# Fitting a Minibinder to Phosphopantetheine Adenylyltransferase

A surface that mixes hydrophobic and charged side chains sets a binder two tasks: it must cover the nonpolar groups while leaving the charges with water or a suitable partner. This site on phosphopantetheine adenylyltransferase from Eubacteriales is such a surface, built mostly from helices and loops. All structures and binding effects described here are inferred by computation rather than observed in experiments.

The target sequence is: MKIGIYPGSFAPITKGHMDIILRASKLVDKLIIALLYNPAKTDMQFSVEDRLHMMHLATSDIGNVIVDSHSGLLVEYIQNKNIDLIIKGIRNSTDFEYEAQMAVINKKLHGNIETIFLLSSPEYTLLSSSVVRELIHFGGNIEEFVPKQIITTLHSLQKY

The starting binder, 88 residues long, is: DEEELRKEFLKLLKEALKNGELTFSGDDKEDEVEEILENVKVKSVDDLTDDDLFELQLAEEARAETYDGKKYLIAFFEDGSAMAVEKN

Predicted complex (target, then binder):
């Protein structure tokens, strides 16, 4: 059994994340999409609970995807778990260089872990959660950027 | 133990930031970078605390930029905040 983990902030989950999730889910027997967060940060547009809810909604149709969260470091999460692969999405060369340094550190601390990099599909190279949050703030159209399953939830969170 | 694992990871991250190779922009986006740097906390790698390093590893985006001949790693977080690390 091959178990992969896709860590991120998912604030919120986007079509860019789903692109990676769908492709990674075909490479492993189980894929954990793990929301990593800093518990000291409390002034968030999207709470951990809302992000987890939206992650569940977005991945409900993918049978081998598990949603989880961790308040801390990725290496802490994987230390006592049987995880084989870290999955990372890469939009450009700067992403790769930074993430490669992180992969070296993770490998050094957990010698049996490997990191796999998936290149973002061209239409998503400029898409990020921050772009979505900005569009929401200015009342822009988000439907092209987020999974359809979370659109209603995002609209209800806009209404103060 | 988990406390020692955390300390070792943060130590290795600080060393990677100090010594690691990143491709920094040297292009004509100086005005954009200047505006970012005027509005964020800027620290050198040597001044990063364990709390800073913990936050950096949770950045949702990081960009390697050059401004005024200096190299910066700019990290953006899900709460809308950012941090800039000046590489020597």
């Amino acid at each position: 059994m091959k178990i992969g983990i896709y860590p991120g902030s998912f604030a919120p989950i986007t079509k860019g994340h789903m692109d990676i999730i769908l492709r990674a889910s075909k490479l492993v027997d189980k894929l954990i999409i793990a929301l990593l967060y800093n518990p000291a940060k409390t002034d968030m547009q999207f709470s951990v609970e809302d992000r987890l809810h939206m992650m569940h909604l977005a991945t409900s149709d993918i049978g081998n995807v598990i949603v989880d969260s961790h308040s801390g470091l990725l290496v802490e999460y994987i230390q006592n778990k049987n995880i084989d692969l870290i999955i990372k999405g890469i939009r450009n060369s700067t992403d790769f260089e930074y993430e490669a340094q992180m992969a070296v550190i993770n490998k050094k601390l957990h010698g049996n872990i490997e990191t796999i990099f998936l290149l973002s599909s061209p239409e998503y190279t400029l898409l990020s959660s921050s772009v979505v949050r900005e569009l929401i703030h200015f009342g822009g159209n988000i439907e092209e950027f987020v999974p359809k399953q979370i659109i209603t939830t995002l609209h209800s969170l806009q209404k103060y | 133990d988990e406390e020692e694992l955390r300390k070792e990871f943060l130590k290795l991250l600080k060393e990677a930031l100090k010594n690691g190779e990143l491709t920094f922009s040297g292009d004509d986006k100086e005005d954009e970078v200047e505006e970012i740097l005027e509005n964020v906390k800027v620290k050198s790698v040597d001044d990063l605390t364990d709390d800073d390093l913990f936050e950096l590893q949770l950045a949702e985006e990081a960009r390697a930029e050059t401004y005024d001949g200096k190299k910066y790693l700019i990290a953006f977080f899900e709460d809308g905040s950012a941090m800039a690390v000046e590489k020597n």

Each candidate is made from the best design so far, called the parent sequence, and is compared with it. Substitutions carry forward only when they improve on that parent.

## 1. Leucine 13 to valine and aspartate 79 to tyrosine

Binder Leu13, in the first helix, rests against target Ile105, while Asp79, in a binder loop, forms a salt bridge with target Lys41. Substituting valine and tyrosine, respectively, yields a much looser predicted binder.

Valine scarcely reaches Ile105, and tyrosine lies against target Lys41 and Met44 without pairing charges. Either loss could contribute, but their effects cannot be separated here.

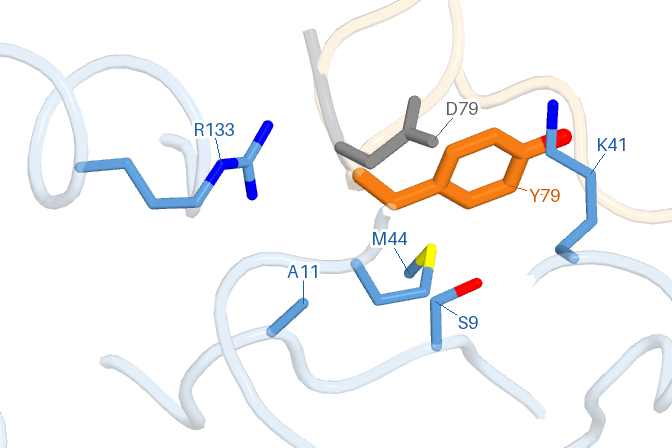
Aspartate 79 to tyrosine, with the old binder overlaid on the new pose, showing the old side chain in gray, the new in orange, and target residues including Lys41 and Met44 in blue. The close-ups each come from a single predicted structure, whose polar contacts are dashed; some don't hold up in repeat predictions, and the text doesn't count them.

## 2. Isoleucine 36 to histidine

Binder Ile36, in the second helix, makes no lasting contact with the target. With histidine introduced, predicted affinity falls.

Histidine also stays clear of the target, so direct contacts do not explain the result. A disturbance of the binder's own packing is possible.

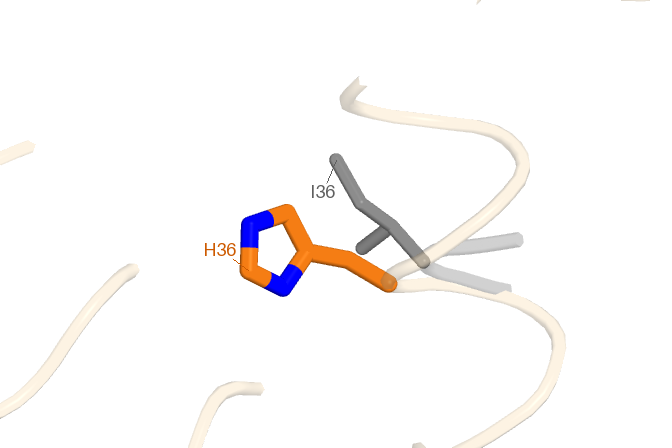
Isoleucine 36 to histidine, with no target residue near enough to draw.

## 3. Leucine 22 to phenylalanine

Phenylalanine replaces binder Leu22, a loop residue that touches target Glu97. Predicted affinity improves, and this candidate becomes the parent sequence.

The ring spans Glu97, Tyr98 and Gln101 on a target helix, and its broad face probably covers this patch better than leucine does. Elsewhere, the backbone of binder Leu56 gains a hydrogen bond to target Tyr98, while that of binder Glu21 loses one to target Gln101.

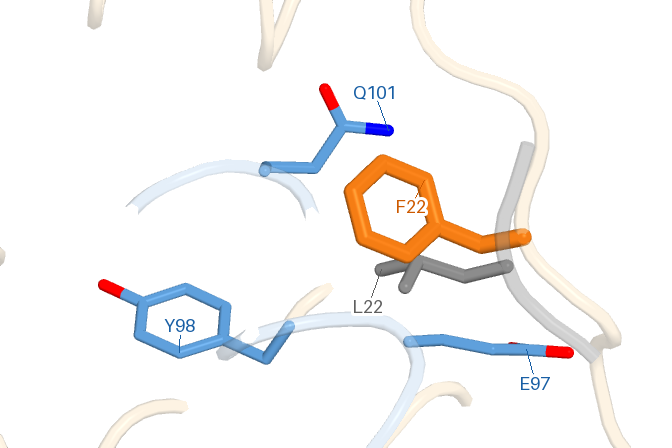
Leucine 22 to phenylalanine beside target Glu97, Tyr98 and Gln101.

## 4. Phenylalanine 22 to tyrosine

Binder Phe22 now covers target Glu97, Tyr98 and Gln101. Changing it to tyrosine yields a binder predicted to be about equivalent to the parent sequence.

Tyrosine keeps these partners and adds a hydrogen bond to Gln101. That bond may only repay the cost of removing water from the polar groups.

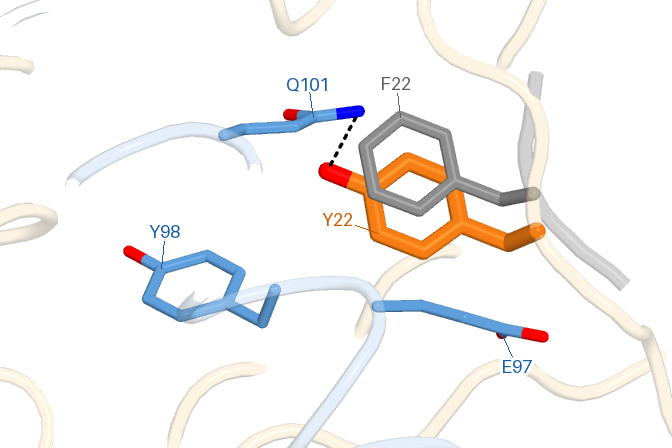
Phenylalanine 22 to tyrosine beside target Glu97, Tyr98 and Gln101.

## 5. Phenylalanine 9 to valine and glutamate 55 to aspartate

In the binder's first helix, Phe9 sits among target Leu73, Val75, Ile105 and Leu109; in its third, Glu55 pairs with target Lys41. With valine and aspartate introduced, computed affinity falls.

Aspartate keeps the salt bridge and hydrogen-bonds to target Asn38, whereas valine loses Ile105. An underfilled hydrophobic patch is a plausible cause, though neither substitution is tested alone.

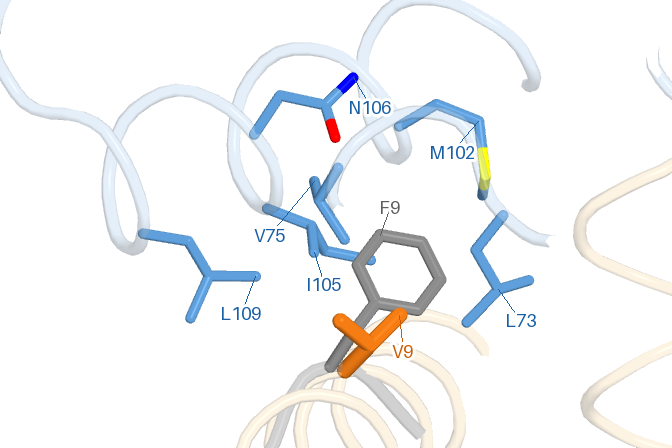
Phenylalanine 9 to valine, with target Leu73, Val75, Ile105 and Leu109.

## 6. Phenylalanine 22 to lysine

Lysine replaces binder Phe22, the ring lying across target Glu97, Tyr98 and Gln101. Predicted affinity worsens sharply.

Lysine finds no stable partner despite the nearby negative charge, and binder Thr23 loses its backbone hydrogen bond to target Glu97. The ring probably helps seat this loop in a way that a flexible, charged chain cannot.

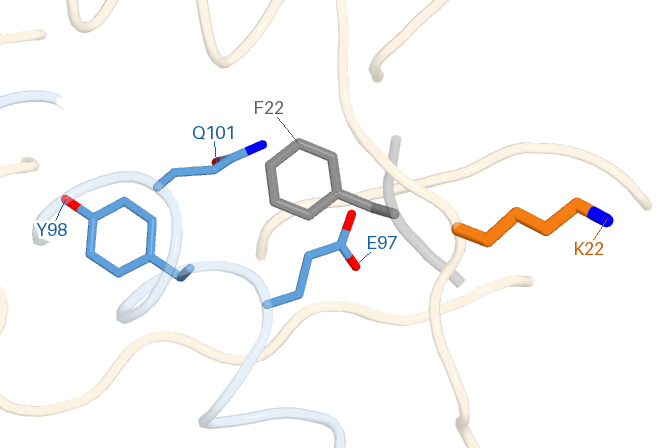
Phenylalanine 22 to lysine, with target Glu97, Tyr98 and Gln101.

## 7. Leucine 58 to tryptophan and alanine 59 to leucine

Binder Leu58, in the third helix, meets target Leu36, Tyr37 and Asn38; binder Ala59, in the following loop, has no regular partner. Enlarging them to tryptophan and leucine yields a binder modelled as comparable to the parent sequence.

Tryptophan trades target Tyr37 for Gly72, and the new leucine reaches target Tyr98. The added bulk seems to redistribute contacts without a net benefit.

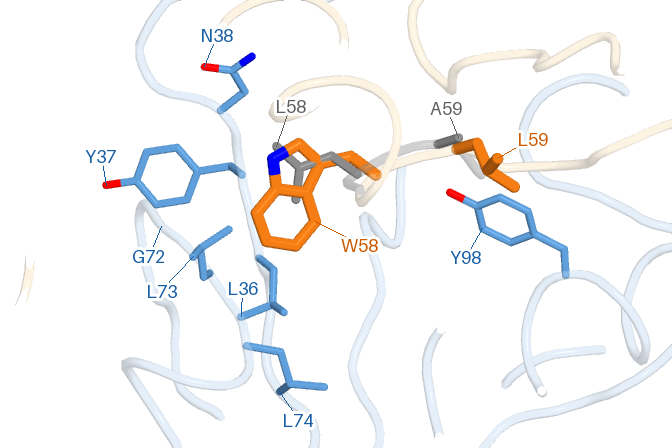
Leucine 58 to tryptophan and alanine 59 to leucine, with target Leu36, Tyr37, Asn38, Gly72 and Tyr98.

## 8. Leucine 5 to tyrosine

Binder Leu5, in the first helix, contacts target Val75, Gln79 and Leu109. With tyrosine in its place, expected affinity falls.

Tyrosine retains these neighbors and adds target Glu76 and His110, so lost contact is not the explanation. A rigid ring with a polar tip may suit this partly hydrophobic spot less well.

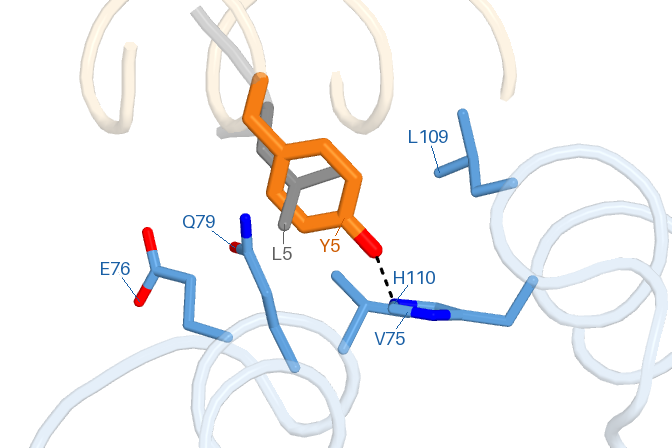
Leucine 5 to tyrosine, with target Val75, Glu76, Gln79, Leu109 and His110.

## 9. Aspartate 79 to serine

Serine replaces binder Asp79, which touches target Met44 and pairs with target Lys41. Predicted affinity is essentially maintained.

Only the Met44 contact survives. The salt bridge appears dispensable, perhaps because water competes well for these charges.

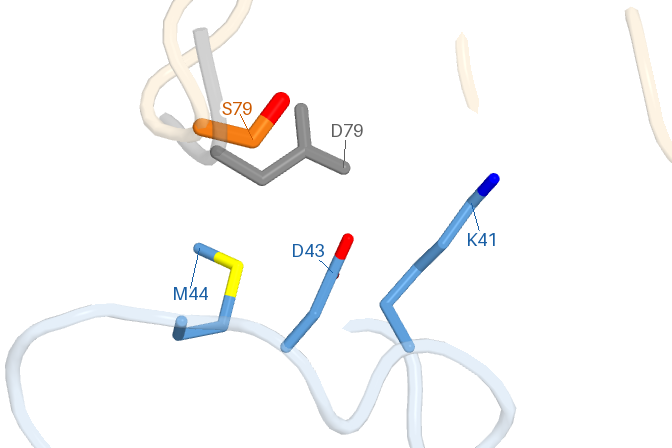
Aspartate 79 to serine near target Lys41, Asp43 and Met44.

## 10. Glutamate 2 to asparagine and phenylalanine 9 to isoleucine

In the binder's first helix, Glu2 grazes target Glu76, Gln79 and Asn80, while Phe9 occupies the hydrophobic patch that includes target Ile105. Substituting asparagine and isoleucine yields a far looser predicted binder.

Asparagine only brushes Glu76. Isoleucine, like valine, misses Ile105, and binder Leu5 loses target Val75 and Leu109. Removing the ring may unsettle the helix, although asparagine could share responsibility.

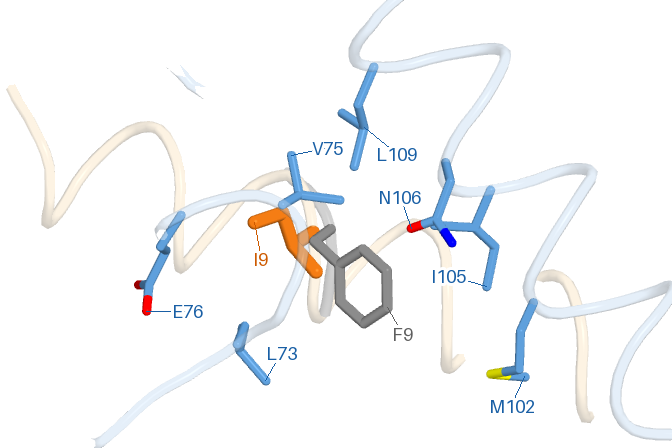
Phenylalanine 9 to isoleucine, with target Leu73, Val75, Ile105 and Leu109.

## 11. Glutamate 61 to proline

Binder Glu61, in the second strand, makes only glancing contact with target Arg91. With proline introduced, computed affinity holds roughly steady.

Proline nestles against target Asp95, Tyr98 and Glu99, but binder Glu60 loses its polar links to target Ser9 and Arg133. The gains and losses may cancel.

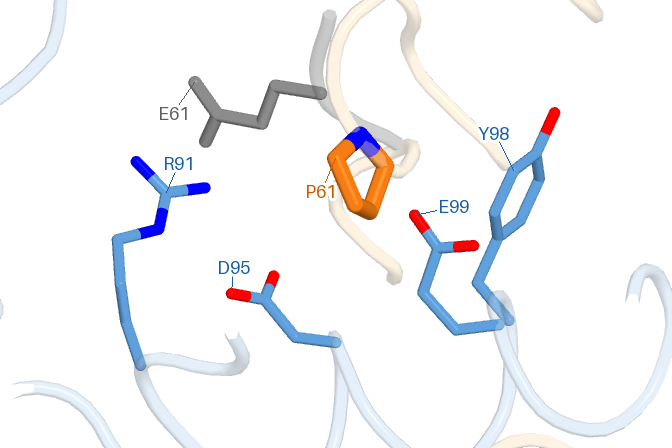
Glutamate 61 to proline, with target Arg91, Asp95, Tyr98 and Glu99.

## 12. Glutamate 2 to aspartate and leucine 58 to glycine

Aspartate replaces binder Glu2, on the fringe of target Glu76, and glycine replaces binder Leu58, which meets target Leu36, Tyr37 and Asn38. Predicted affinity is about the same.

Aspartate lies against the like-charged Glu76, and glycine has no persistent contact. New interactions may compensate: binder Gln57 hydrogen-bonds to the backbone of target Leu74, and binder Ala59 reaches target Tyr98.

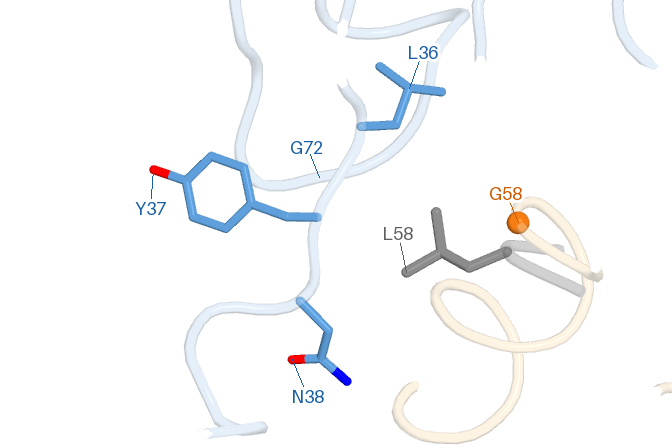
Leucine 58 to glycine, with target Leu36, Tyr37, Asn38 and Gly72.

## 13. Leucine 5 to glycine

Binder Leu5 rests on target Val75, Gln79 and Leu109. Reducing it to glycine yields a looser predicted binder.

Those contacts all disappear, and glycine may also destabilize the helix. Taken with the tyrosine result, this suggests a preference for a medium-sized aliphatic side chain.

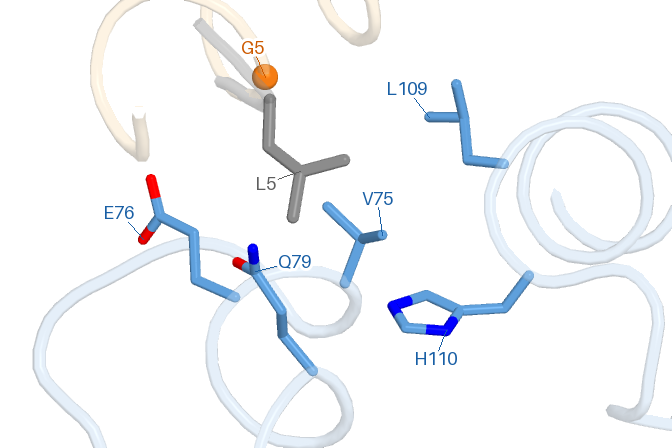
Leucine 5 to glycine, with target Val75, Gln79 and Leu109.

## 14. Glutamate 60 to leucine

Binder Glu60, in the second strand, hydrogen-bonds to target Ser9 and pairs with target Arg133. With leucine introduced, modelled affinity changes little.

Both links vanish, while the residue's backbone gains a hydrogen bond to target Arg91. This charge pair, too, seems replaceable.

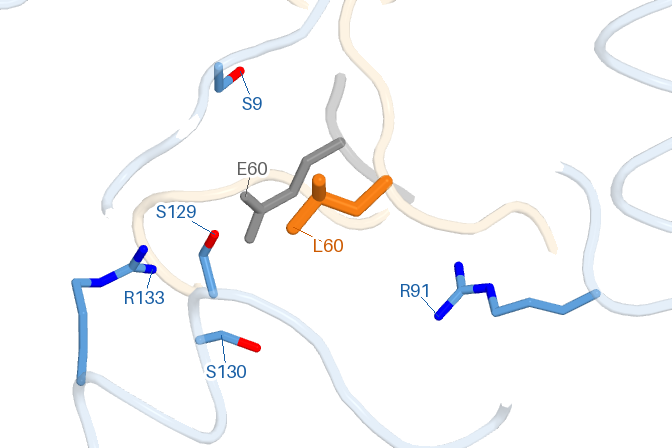
Glutamate 60 to leucine, with target Ser9, Arg91 and Arg133.

## 15. Glutamate 8 to aspartate

Aspartate replaces binder Glu8, which leans from the first helix onto target Leu109. Expected affinity is broadly maintained.

The shorter side chain hardly reaches Leu109, suggesting that this contact contributes little.

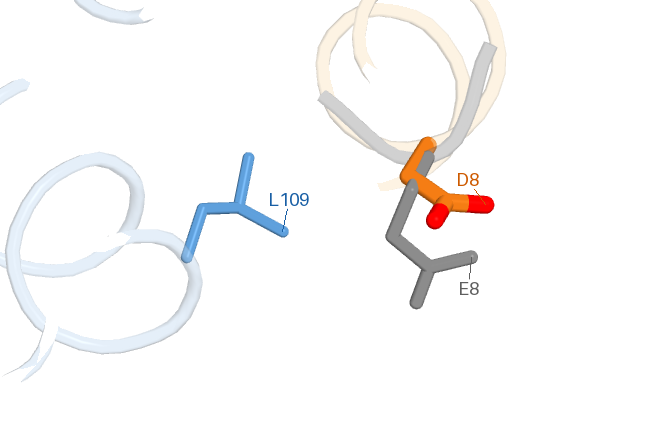
Glutamate 8 to aspartate near target Leu109.

## 16. Leucine 5 to histidine and phenylalanine 9 to methionine

Binder Leu5 and Phe9 together cover target Leu73, Val75, Gln79, Ile105 and Leu109. Substituting histidine and methionine yields a much looser predicted binder.

Both positions keep their partners, so these contacts alone do not explain the decline. Histidine's polarity, methionine's flexibility or both may make the same packing less favorable.

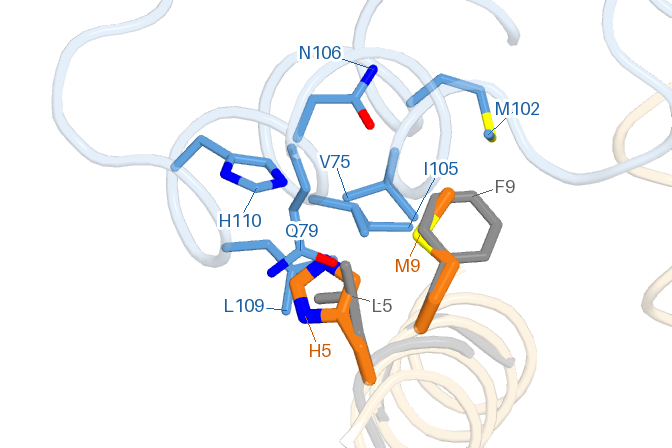
Leucine 5 to histidine and phenylalanine 9 to methionine, with target Val75, Gln79, Ile105 and Leu109.

## 17. Arginine 6 to histidine and phenylalanine 22 to threonine

Binder Arg6, in the first helix, touches target Leu73, and binder Phe22 spans target Glu97, Tyr98 and Gln101. With histidine and threonine introduced, predicted affinity falls steeply.

Histidine keeps Leu73 and hydrogen-bonds to target Glu76. The new threonine merely skims Glu97, and binder Thr23 loses its hydrogen bonds to that residue. The resemblance to the lysine candidate points toward the missing ring, without excluding an effect of histidine.

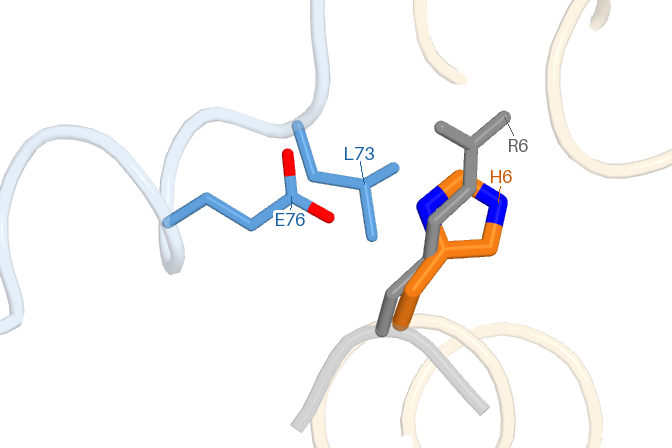
Arginine 6 to histidine beside target Leu73 and Glu76.

## 18. Phenylalanine 9 to tyrosine and glutamate 78 to aspartate

Tyrosine replaces binder Phe9 among target Leu73, Val75, Ile105 and Leu109. Aspartate replaces binder Glu78, a loop residue that touches target Ser9 and Met44 and hydrogen-bonds through its backbone to target Arg133. Predicted affinity improves, and both substitutions are kept.

Tyrosine retains the ring's partners except Val75. Aspartate keeps Ser9 and Met44 and exchanges the Arg133 bond for a salt bridge with target Arg51, a pairing also present in the starting design. Regaining it while preserving aromatic packing may explain the gain, but neither substitution can be credited alone.

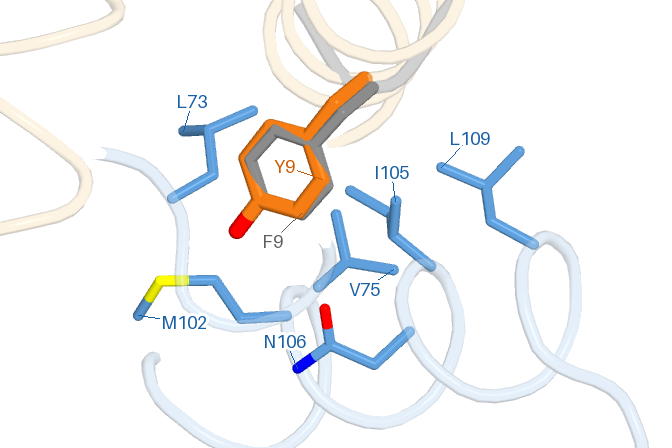
Phenylalanine 9 to tyrosine, with target Leu73, Val75, Ile105 and Leu109.

## What the target asks of a binder

The best design overall is candidate 18, which combines leucine 22 to phenylalanine, phenylalanine 9 to tyrosine and glutamate 78 to aspartate. It is predicted to bind far better than the starting design, and its interface is modelled with confidence.

Its sequence is: DEEELRKEYLKLLKEALKNGEFTFSGDDKEDEVEEILENVKVKSVDDLTDDDLFELQLAEEARAETYDGKKYLIAFFDDGSAMAVEKN

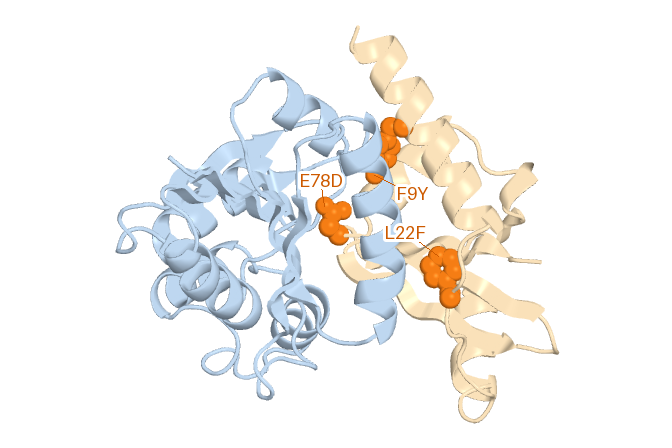
The final complex, with the target in pale blue, the binder in pale orange and the side chains that differ from the start as orange spheres.

The predictions favor two anchors. One is an aromatic ring at binder position 22, either phenylalanine or tyrosine, lying across target Glu97, Tyr98 and Gln101 while binder Thr23 hydrogen-bonds alongside. The other is the binder's first helix, with leucine at position 5 and an aromatic residue at position 9 facing target Leu73, Val75, Ile105 and Leu109. The case for position 9 is less direct, since every substitution there has a companion.

Toward the target's Ser9, Met44 and Arg51, the favored design places aspartate at binder position 78. Binder positions 8, 58, 60 and 61 tolerate the substitutions tried, and position 79 accepts serine, so their original contacts appear less important.

The predictions disfavor lysine at binder position 22, glycine or tyrosine at position 5, and histidine at position 36, away from the interface. Paired substitutions also caution against threonine at position 22, nonaromatic residues at position 9, and valine at position 13 combined with tyrosine at position 79. Overall, they favor well-fitted packing at the two anchors over simply adding bulk or contacts.